# Side-chain swaps in a nanobody against PhnN

An arginine on a strand stood out in this site, offering a positive charge beside a largely hydrophobic patch where strands met a helix. The target was ribose 1,5-bisphosphate phosphokinase PhnN from Devosiaceae. Nothing here was measured: all structures and binding effects were computed predictions.

Target sequence: MTGIFVAVVGPSGVGKDSLIAFARARFEGSGRVTFVKRVVTREAHGGSEDHDSMDGAAFAAAEAAGQFALNWDAHGLRYGLPIALENDLQAGRAVVANLSRAVIPALVERYPHAVVVSVVADRDVIAQRLANRGRETEESIQRRLDRSVGDRLPASTVRIDNSGDLAVAGEQFVRLLQDVTAAVRA

Starting nanobody: QVQLQESGGGLVQPGGSLRLSCAASGSSFIFLEGGWYRQTPGNQRELVATIEHADFTKYADSLKGRFTISRENAENTVYLQMNSLKPEDTAIYYCKYMLLLVTRNAVDYWGQGTQVTVSS

In silico complex, binder last:
């Protein structure tokens, strides 16, 4: 049976990557879940190791060659998911990826059985996390919070609250992935 | 094919308590949301409470504080604890699950209903 695409969305500062890392540690070695790294455009000066990077020209060439299952823009950068993730789906593995909310319509059209996970947190918690990063004004943070309260996600979207301890949200996400992988194998 | 088994209804005196339960069984599924609705004769079903996968809860405003919804994850069972019952709470209570099945989008499943009667 074909595996399920699990898309993780939520505003910057909500802890999507931490939640994914928690689940990745739990499923490491299982062969049941593939955690897809995003390809991102940036100069070959890289501190982040959660992405595969390429320059903008290479990205445009890869896009033109159909090498991305999905791609999107965020924060002045371009992101893509390698088309190879479809090999994991065909093998019956769940695929987990961090996506922008804006990509969800394209996701659902391409992968109609995809599960969308919306990571949320209290406005004050998100605002504090964004302020602690030192890059945004209070006004900018407020605009992002207002935009992130979206009701444009599919009705089947699963919400996970990451306002408190990561382990609480992490176990909820792990439980969802256990259900997803059990549903495929059934 | 998913089936819901409701239990816990019955006759109770005003001020009393009941605990409704609703267990889901059958095909493999992903739990999205569970809830309780109630209906009196001649009226539409109205929301009592819902609970989502990550334990977000919602209650009808008039019932907040008296009723508590909860979920037993390992057993796919949703509970409604009803305290300080009043004659106005007399109704048929229906459980509802929203489930994601592997072969299709989210589907609503309804229980058959259980009678709660609060008398004299």

Numbering ran sequentially along each chain, without an antibody scheme. That arginine, target Arg159, formed a salt bridge with Glu52 in the binder's CDR2 loop, while CDR1 and CDR3 touched the surrounding surface. Each mutant was made from the baseline, meaning the best design so far.

## L32F

L32F, in CDR1, was predicted to be deleterious. Binder Leu32 had rested against target Ser156, but the phenylalanine mutant could not be placed reliably. A rigid ring may have fitted this spot less well than leucine, and the starting design remained the baseline.

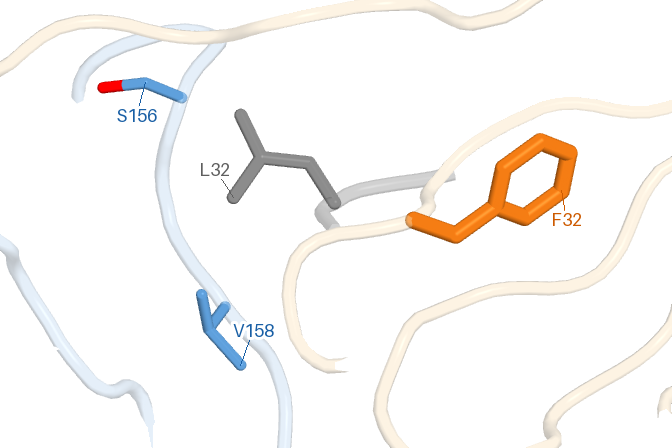
L32F overlaid on the earlier pose, with the old side chain gray, the new one orange, and target Ser156 and Val158 blue. Here and below, any dashes link polar atoms that lie close in one sampled model; some don't hold up in repeat predictions, and the text doesn't count them.

## L32A and H53Y

The mutant combining L32A and H53Y scored far below the baseline. His53, in CDR2, had packed against target Val158 and Leu176 and hydrogen-bonded to the Gln172 backbone. The swaps enlarged that ring and trimmed the side chain facing target Ser156. No dependable binding geometry emerged, and this mutant alone could not separate their effects.

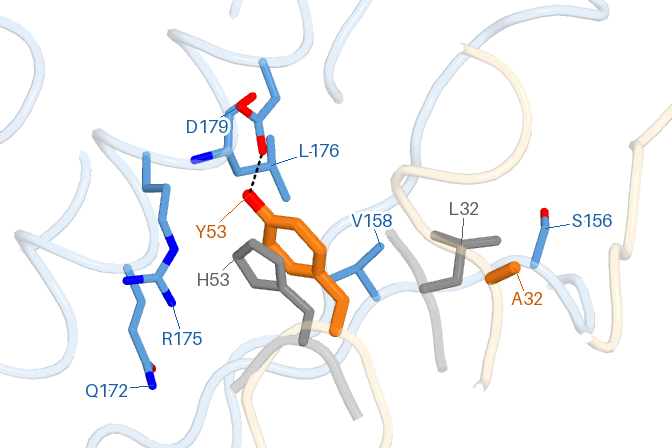
L32A and H53Y among target Ser156, Val158, Gln172 and Leu176.

## L32M and F56M

L32M with F56M was expected to give a weaker binder. Phe56, in CDR2, had lain across target Arg159, Ile160 and Asp161. Methionine kept both positions hydrophobic, but its flexible chain may have been a poor substitute for a branched side chain or a flat ring. The mutant's placement was too uncertain to check this.

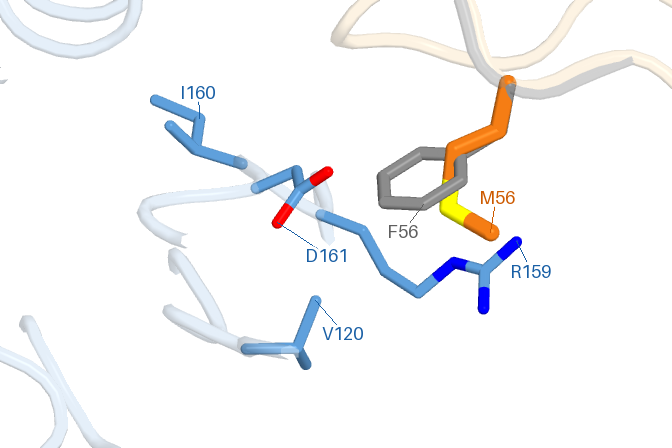
F56M superimposed on the earlier pose, beside target Val120, Arg159, Ile160 and Asp161.

## L32D and V102I

Together, L32D and V102I were predicted to be severely damaging. Val102, in CDR3, had contacted target Met1 and Ala183, and isoleucine added a little bulk there. Aspartate put a charge where Leu32 had met target Ser156. Burying that charge was a plausible cost, though neither swap was isolated and the complex had no trustworthy arrangement.

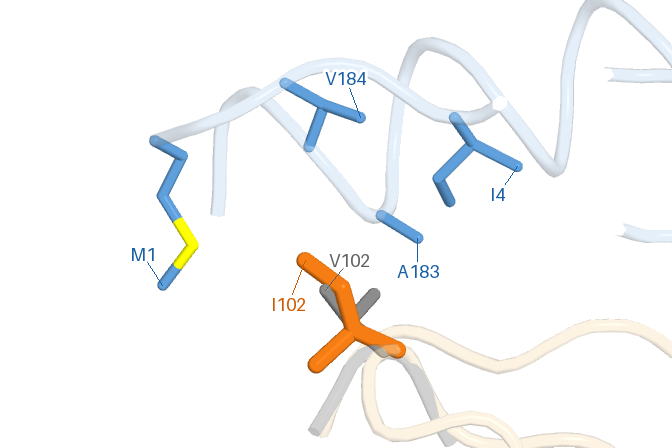
V102I with target Met1, Ile4, Ala183 and Val184.

## H53D and R104H

The H53D and R104H mutant also scored far below the baseline. Aspartate replaced the ring against target Val158 and Leu176 with a short, charged group, probably a poor match for those greasy neighbours. Arg104, in CDR3, had only grazed target His113. The new contacts could not be established, and neither swap was kept.

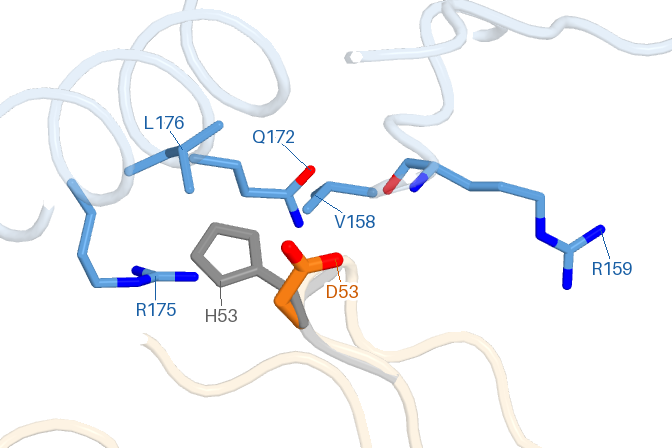
H53D laid over the earlier pose, near target Val158, Gln172 and Leu176.

## H53Y

H53Y alone was predicted to be beneficial and became the baseline. Tyr53 preserved the packing against target Val158 and Leu176, while its hydrogen bond went to the backbone of Leu176 instead of Gln172. The longer aromatic side chain seemed well suited to spanning strand and helix. Elsewhere, binder Thr103 gained a backbone hydrogen bond to target His113, and binder Ala54 lost its own to Gln172.

This result also pointed to L32A as the liability in the earlier pairing with H53Y.

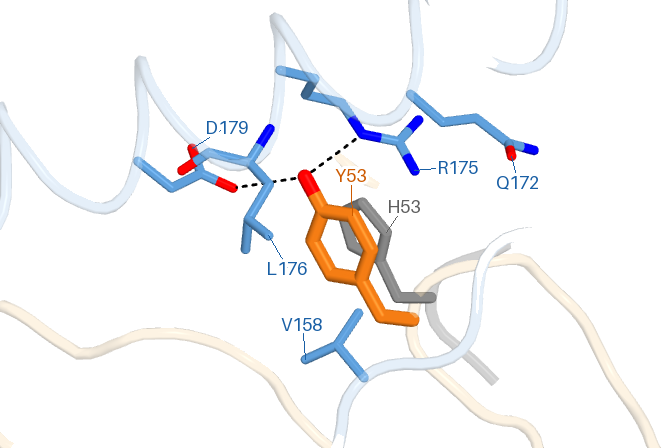
H53Y beside target Val158, Gln172, Arg175, Leu176 and Asp179.

## S28G and M98L

With S28G and M98L, the modelled interface improved, and both were carried forward. In CDR1, Ser28 had packed against target Ala183, whereas glycine only brushed Ala183 and Ala186. In CDR3, Met98 had lacked a steady partner, and leucine just reached target Ala155. Binder Tyr53 also gained a hydrogen bond to the target's Arg175 backbone.

Such light contacts at the swapped positions explained little. The loops may have settled differently, but neither swap could be credited individually.

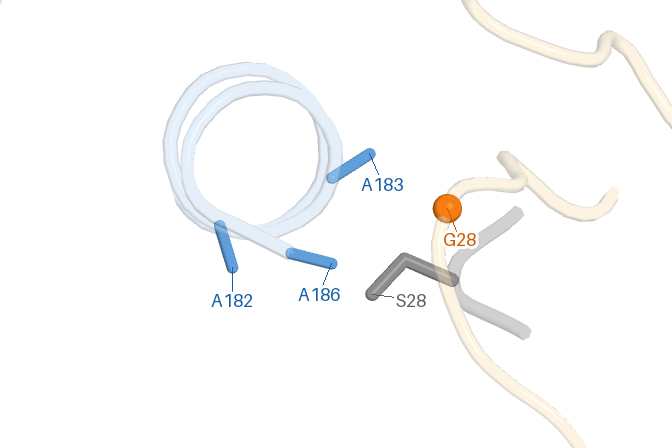
S28G near target Ala182, Ala183 and Ala186.

## Y53N

Y53N was predicted to be strongly deleterious. In the baseline, Tyr53 packed against target Val158, Arg175 and Leu176, and hydrogen-bonded to Asp179 and the backbones of Arg175 and Leu176. The asparagine mutant had no convincing bound position. Its amide could form hydrogen bonds in principle, but presumably lacked the reach and packing surface of tyrosine.

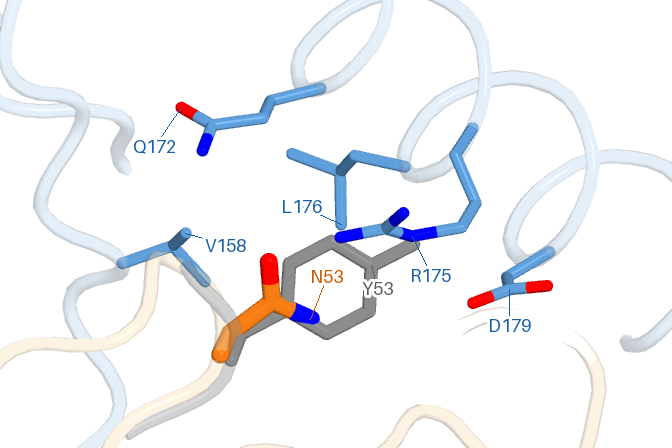
Y53N with target Val158, Arg175, Leu176 and Asp179.

## L32I

L32I was predicted to be neutral. Isoleucine sat against target Ser156 as leucine had, and binder Leu100 picked up a contact with target Val115. An aliphatic side chain of the same size apparently served equally well despite its different branching. The baseline kept Leu32.

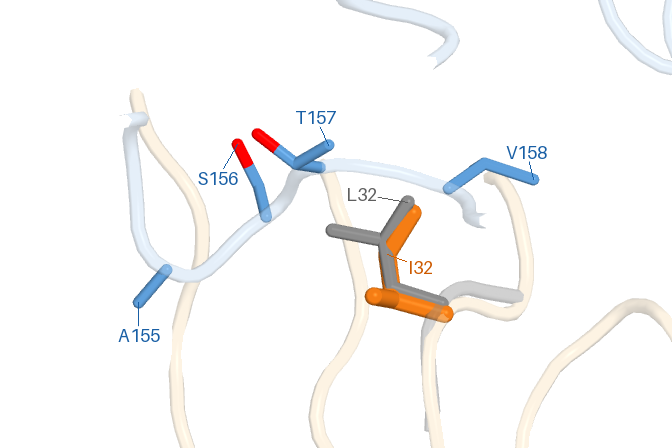
L32I alongside target Ala155, Ser156, Thr157 and Val158.

## L32I and Y53A

Pairing L32I with Y53A gave a mutant expected to bind more weakly. Ile32 still met target Ser156, but Ala53 barely reached Val158 and had none of tyrosine's contacts with the helix. New packing between binder Ala54 and target Gln172 did not compensate. Since L32I alone had been tolerated, removing the tyrosine was the likely cause.

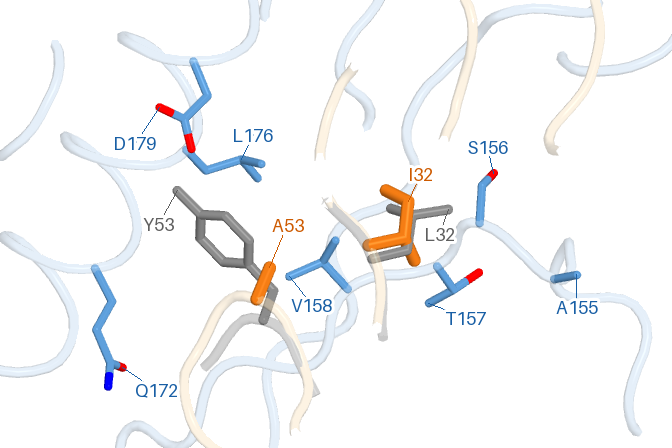
Y53A and L32I among target Ser156, Val158, Gln172, Leu176 and Asp179.

## L98F

The CDR3 swap L98F was predicted to be tolerated, with no clear gain. Phenylalanine packed against target Ala155 and Ser156, where leucine had only skimmed Ala155. Meanwhile, target Arg175 lost both its packing with binder Tyr53 and its potentially repulsive closeness to framework Arg71. These changes may have cancelled out, and Leu98 stayed.

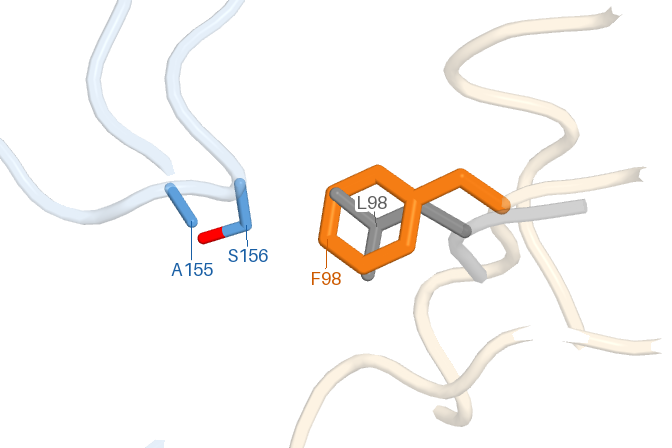
L98F next to target Ala155 and Ser156.

## G28L and F56M

The modelled interface deteriorated sharply with G28L and F56M. Binder Phe56 had covered target Val120, Arg159, Ile160 and Asp161, but methionine retained only Arg159 and Asp161, losing the hydrophobic partners. Leu28 packed against target Ala186. Elsewhere, binder Val102 lost target Ala183, while binder Ile30 gained Asp179 and binder Arg104 reached Thr2 and Ile4.

Both mutants containing F56M had now fared poorly, suggesting that the ring mattered, although each carried a second swap.

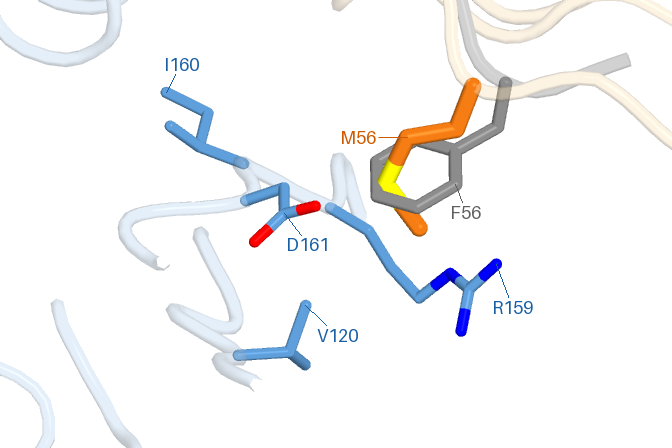
F56M with target Val120, Arg159, Ile160 and Asp161.

## V102S

V102S scored below the baseline. Valine had nestled against target Ile4, Ala183 and Val184, whereas serine made only glancing contact with Met1, His113 and Ala183. Binder Tyr53 also lost its hydrogen bond to the Arg175 backbone. A small hydroxyl side chain probably left this nonpolar patch poorly covered.

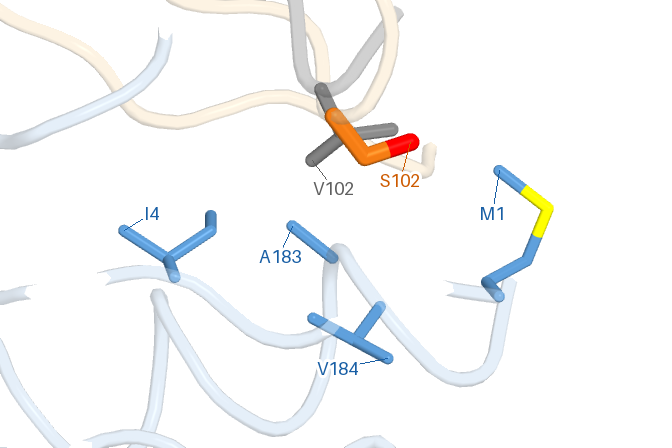
V102S near target Met1, Ile4, Ala183 and Val184.

## E52D and L98D

E52D plus L98D was expected to make a much weaker binder. Aspartate kept the charge of Glu52 but shortened its reach toward target Arg159, and L98D introduced a charge near target Ala155. A strained salt bridge or a poorly solvated carboxylate could have been responsible. With no reliable model of the complex, both remained guesses.

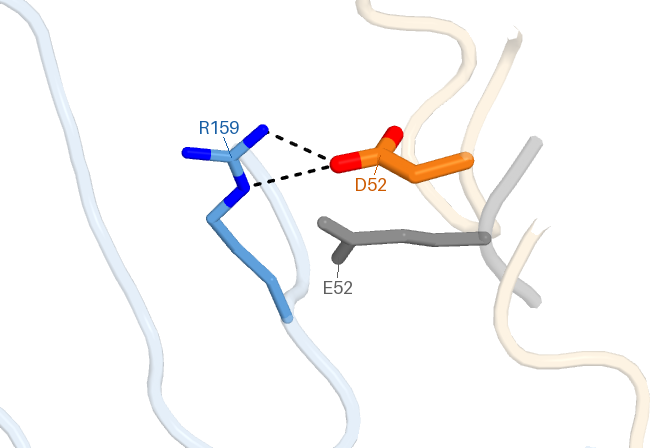
E52D beside target Arg159.

## R104Y

R104Y, in CDR3, was predicted to be advantageous and joined the baseline. Tyr104 kept the backbone hydrogen bond that arginine had made to target His113, and binder Ala106 gained packing against target Ala155. The unchanged direct contact did not explain the gain, which may have come from a shift in how the loop sat.

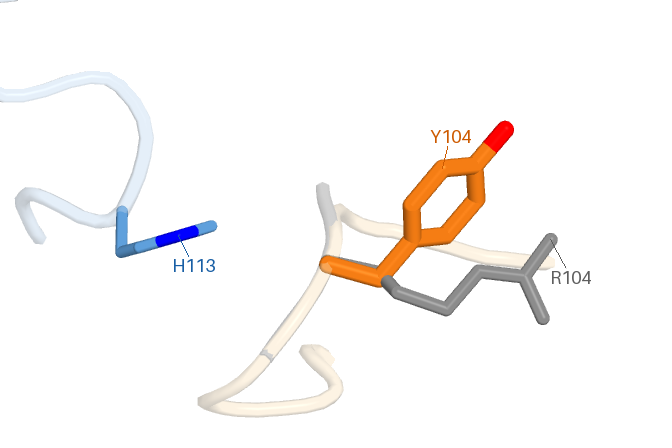
R104Y with target His113.

## I30T

I30T was predicted to be highly damaging. This CDR1 isoleucine had packed against target Val180, while threonine contacted Asp179 instead. The effects spread to CDR2, where Tyr53 lost its hydrogen bonds to Asp179 and the Arg175 backbone and gained one to the Gln172 backbone. Binder Ala54 lost its backbone bond to Gln172, which had returned in the baseline.

Extra packing of binder Tyr104 against target Ile4 and His113 did not rescue the mutant. The hydrophobic contact at Ile30 seemed to help align the binder on the helix.

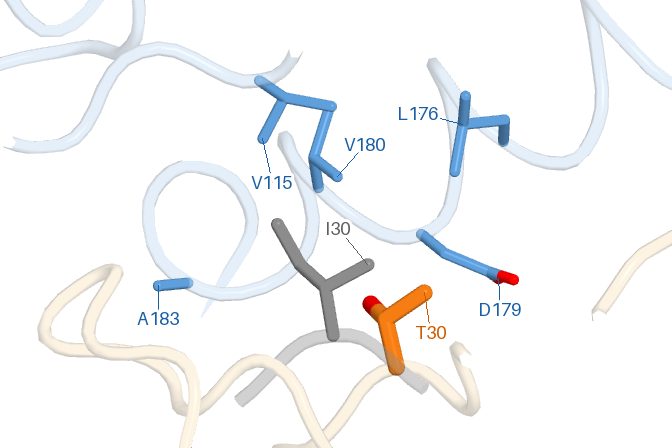
I30T among target Val115, Leu176, Asp179, Val180 and Ala183.

## L32F and A54V

With L32F and A54V, the modelled interface deteriorated. Phe32 extended beyond target Ser156 to Val115, Thr157 and Val158, and binder Leu98 settled against Ala155. In CDR2, Val54 packed against target Ile160 and Gln172 but lacked alanine's backbone hydrogen bond. Binder Phe56 lost Val120 and Ile160, and binder Leu100 lost Ser156.

The added bulk appeared to make contacts at the expense of existing ones. That agreed with the earlier L32F result but left the share of A54V unknown.

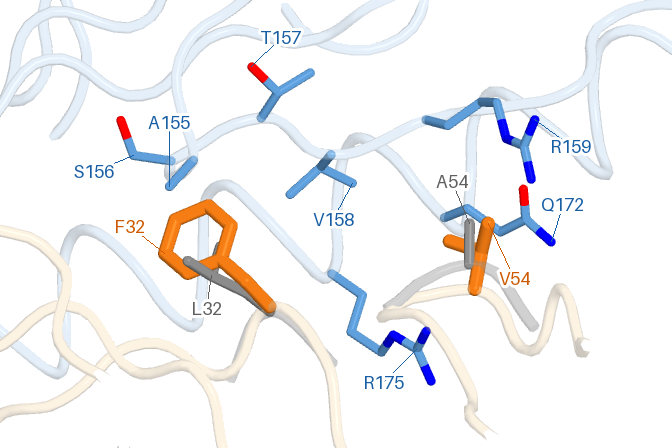
L32F and A54V near target Ser156, Thr157, Val158 and Gln172.

## L98W

L98W scored below the baseline. Tryptophan packed against target Ala155 and hydrogen-bonded to its backbone, where leucine had made only faint contact. However, binder Ala106 lost Ala155 and binder Phe56 lost Val120. Because phenylalanine had been tolerated here, the larger indole may have exceeded the available room.

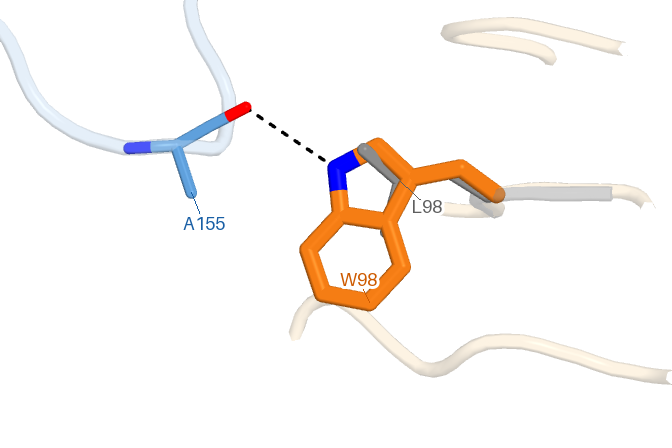
L98W beside target Ala155.

## The final design and what the target favored

The best design carried S28G, H53Y, M98L and R104Y. It scored far above the start, and its interface was predicted with confidence.

Final sequence: QVQLQESGGGLVQPGGSLRLSCAASGSGFIFLEGGWYRQTPGNQRELVATIEYADFTKYADSLKGRFTISRENAENTVYLQMNSLKPEDTAIYYCKYLLLLVTYNAVDYWGQGTQVTVSS

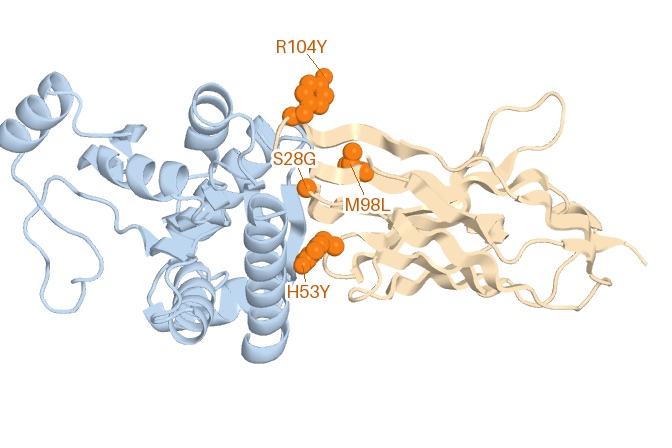
The final complex, with the target pale blue, the binder pale orange and the side chains that differ from the start as orange spheres.

The predictions favored an interface built around binder CDR2, especially a tyrosine at 53 that both packed and hydrogen-bonded against the target helix. They also supported keeping glutamate at 52 for target Arg159, alanine at 54 and phenylalanine at 56 over Val120 and Ile160, although those positions were changed only in double mutants.

Around that core, the models preferred hydrophobic side chains of moderate size: isoleucine at binder position 30, leucine or isoleucine at 32, and valine at 102. Position 98 accepted leucine or phenylalanine, tyrosine scored above arginine at 104, and glycine at 28 was supported only together with M98L.

The predictions argued against shrinking Tyr53, making positions 30 or 102 polar, and placing alanine or phenylalanine at 32 or tryptophan at 98. Every mutant that introduced aspartate fared much worse, though always with another swap present. Extra contacts tended not to help when they came with losses at Tyr53 or Phe56.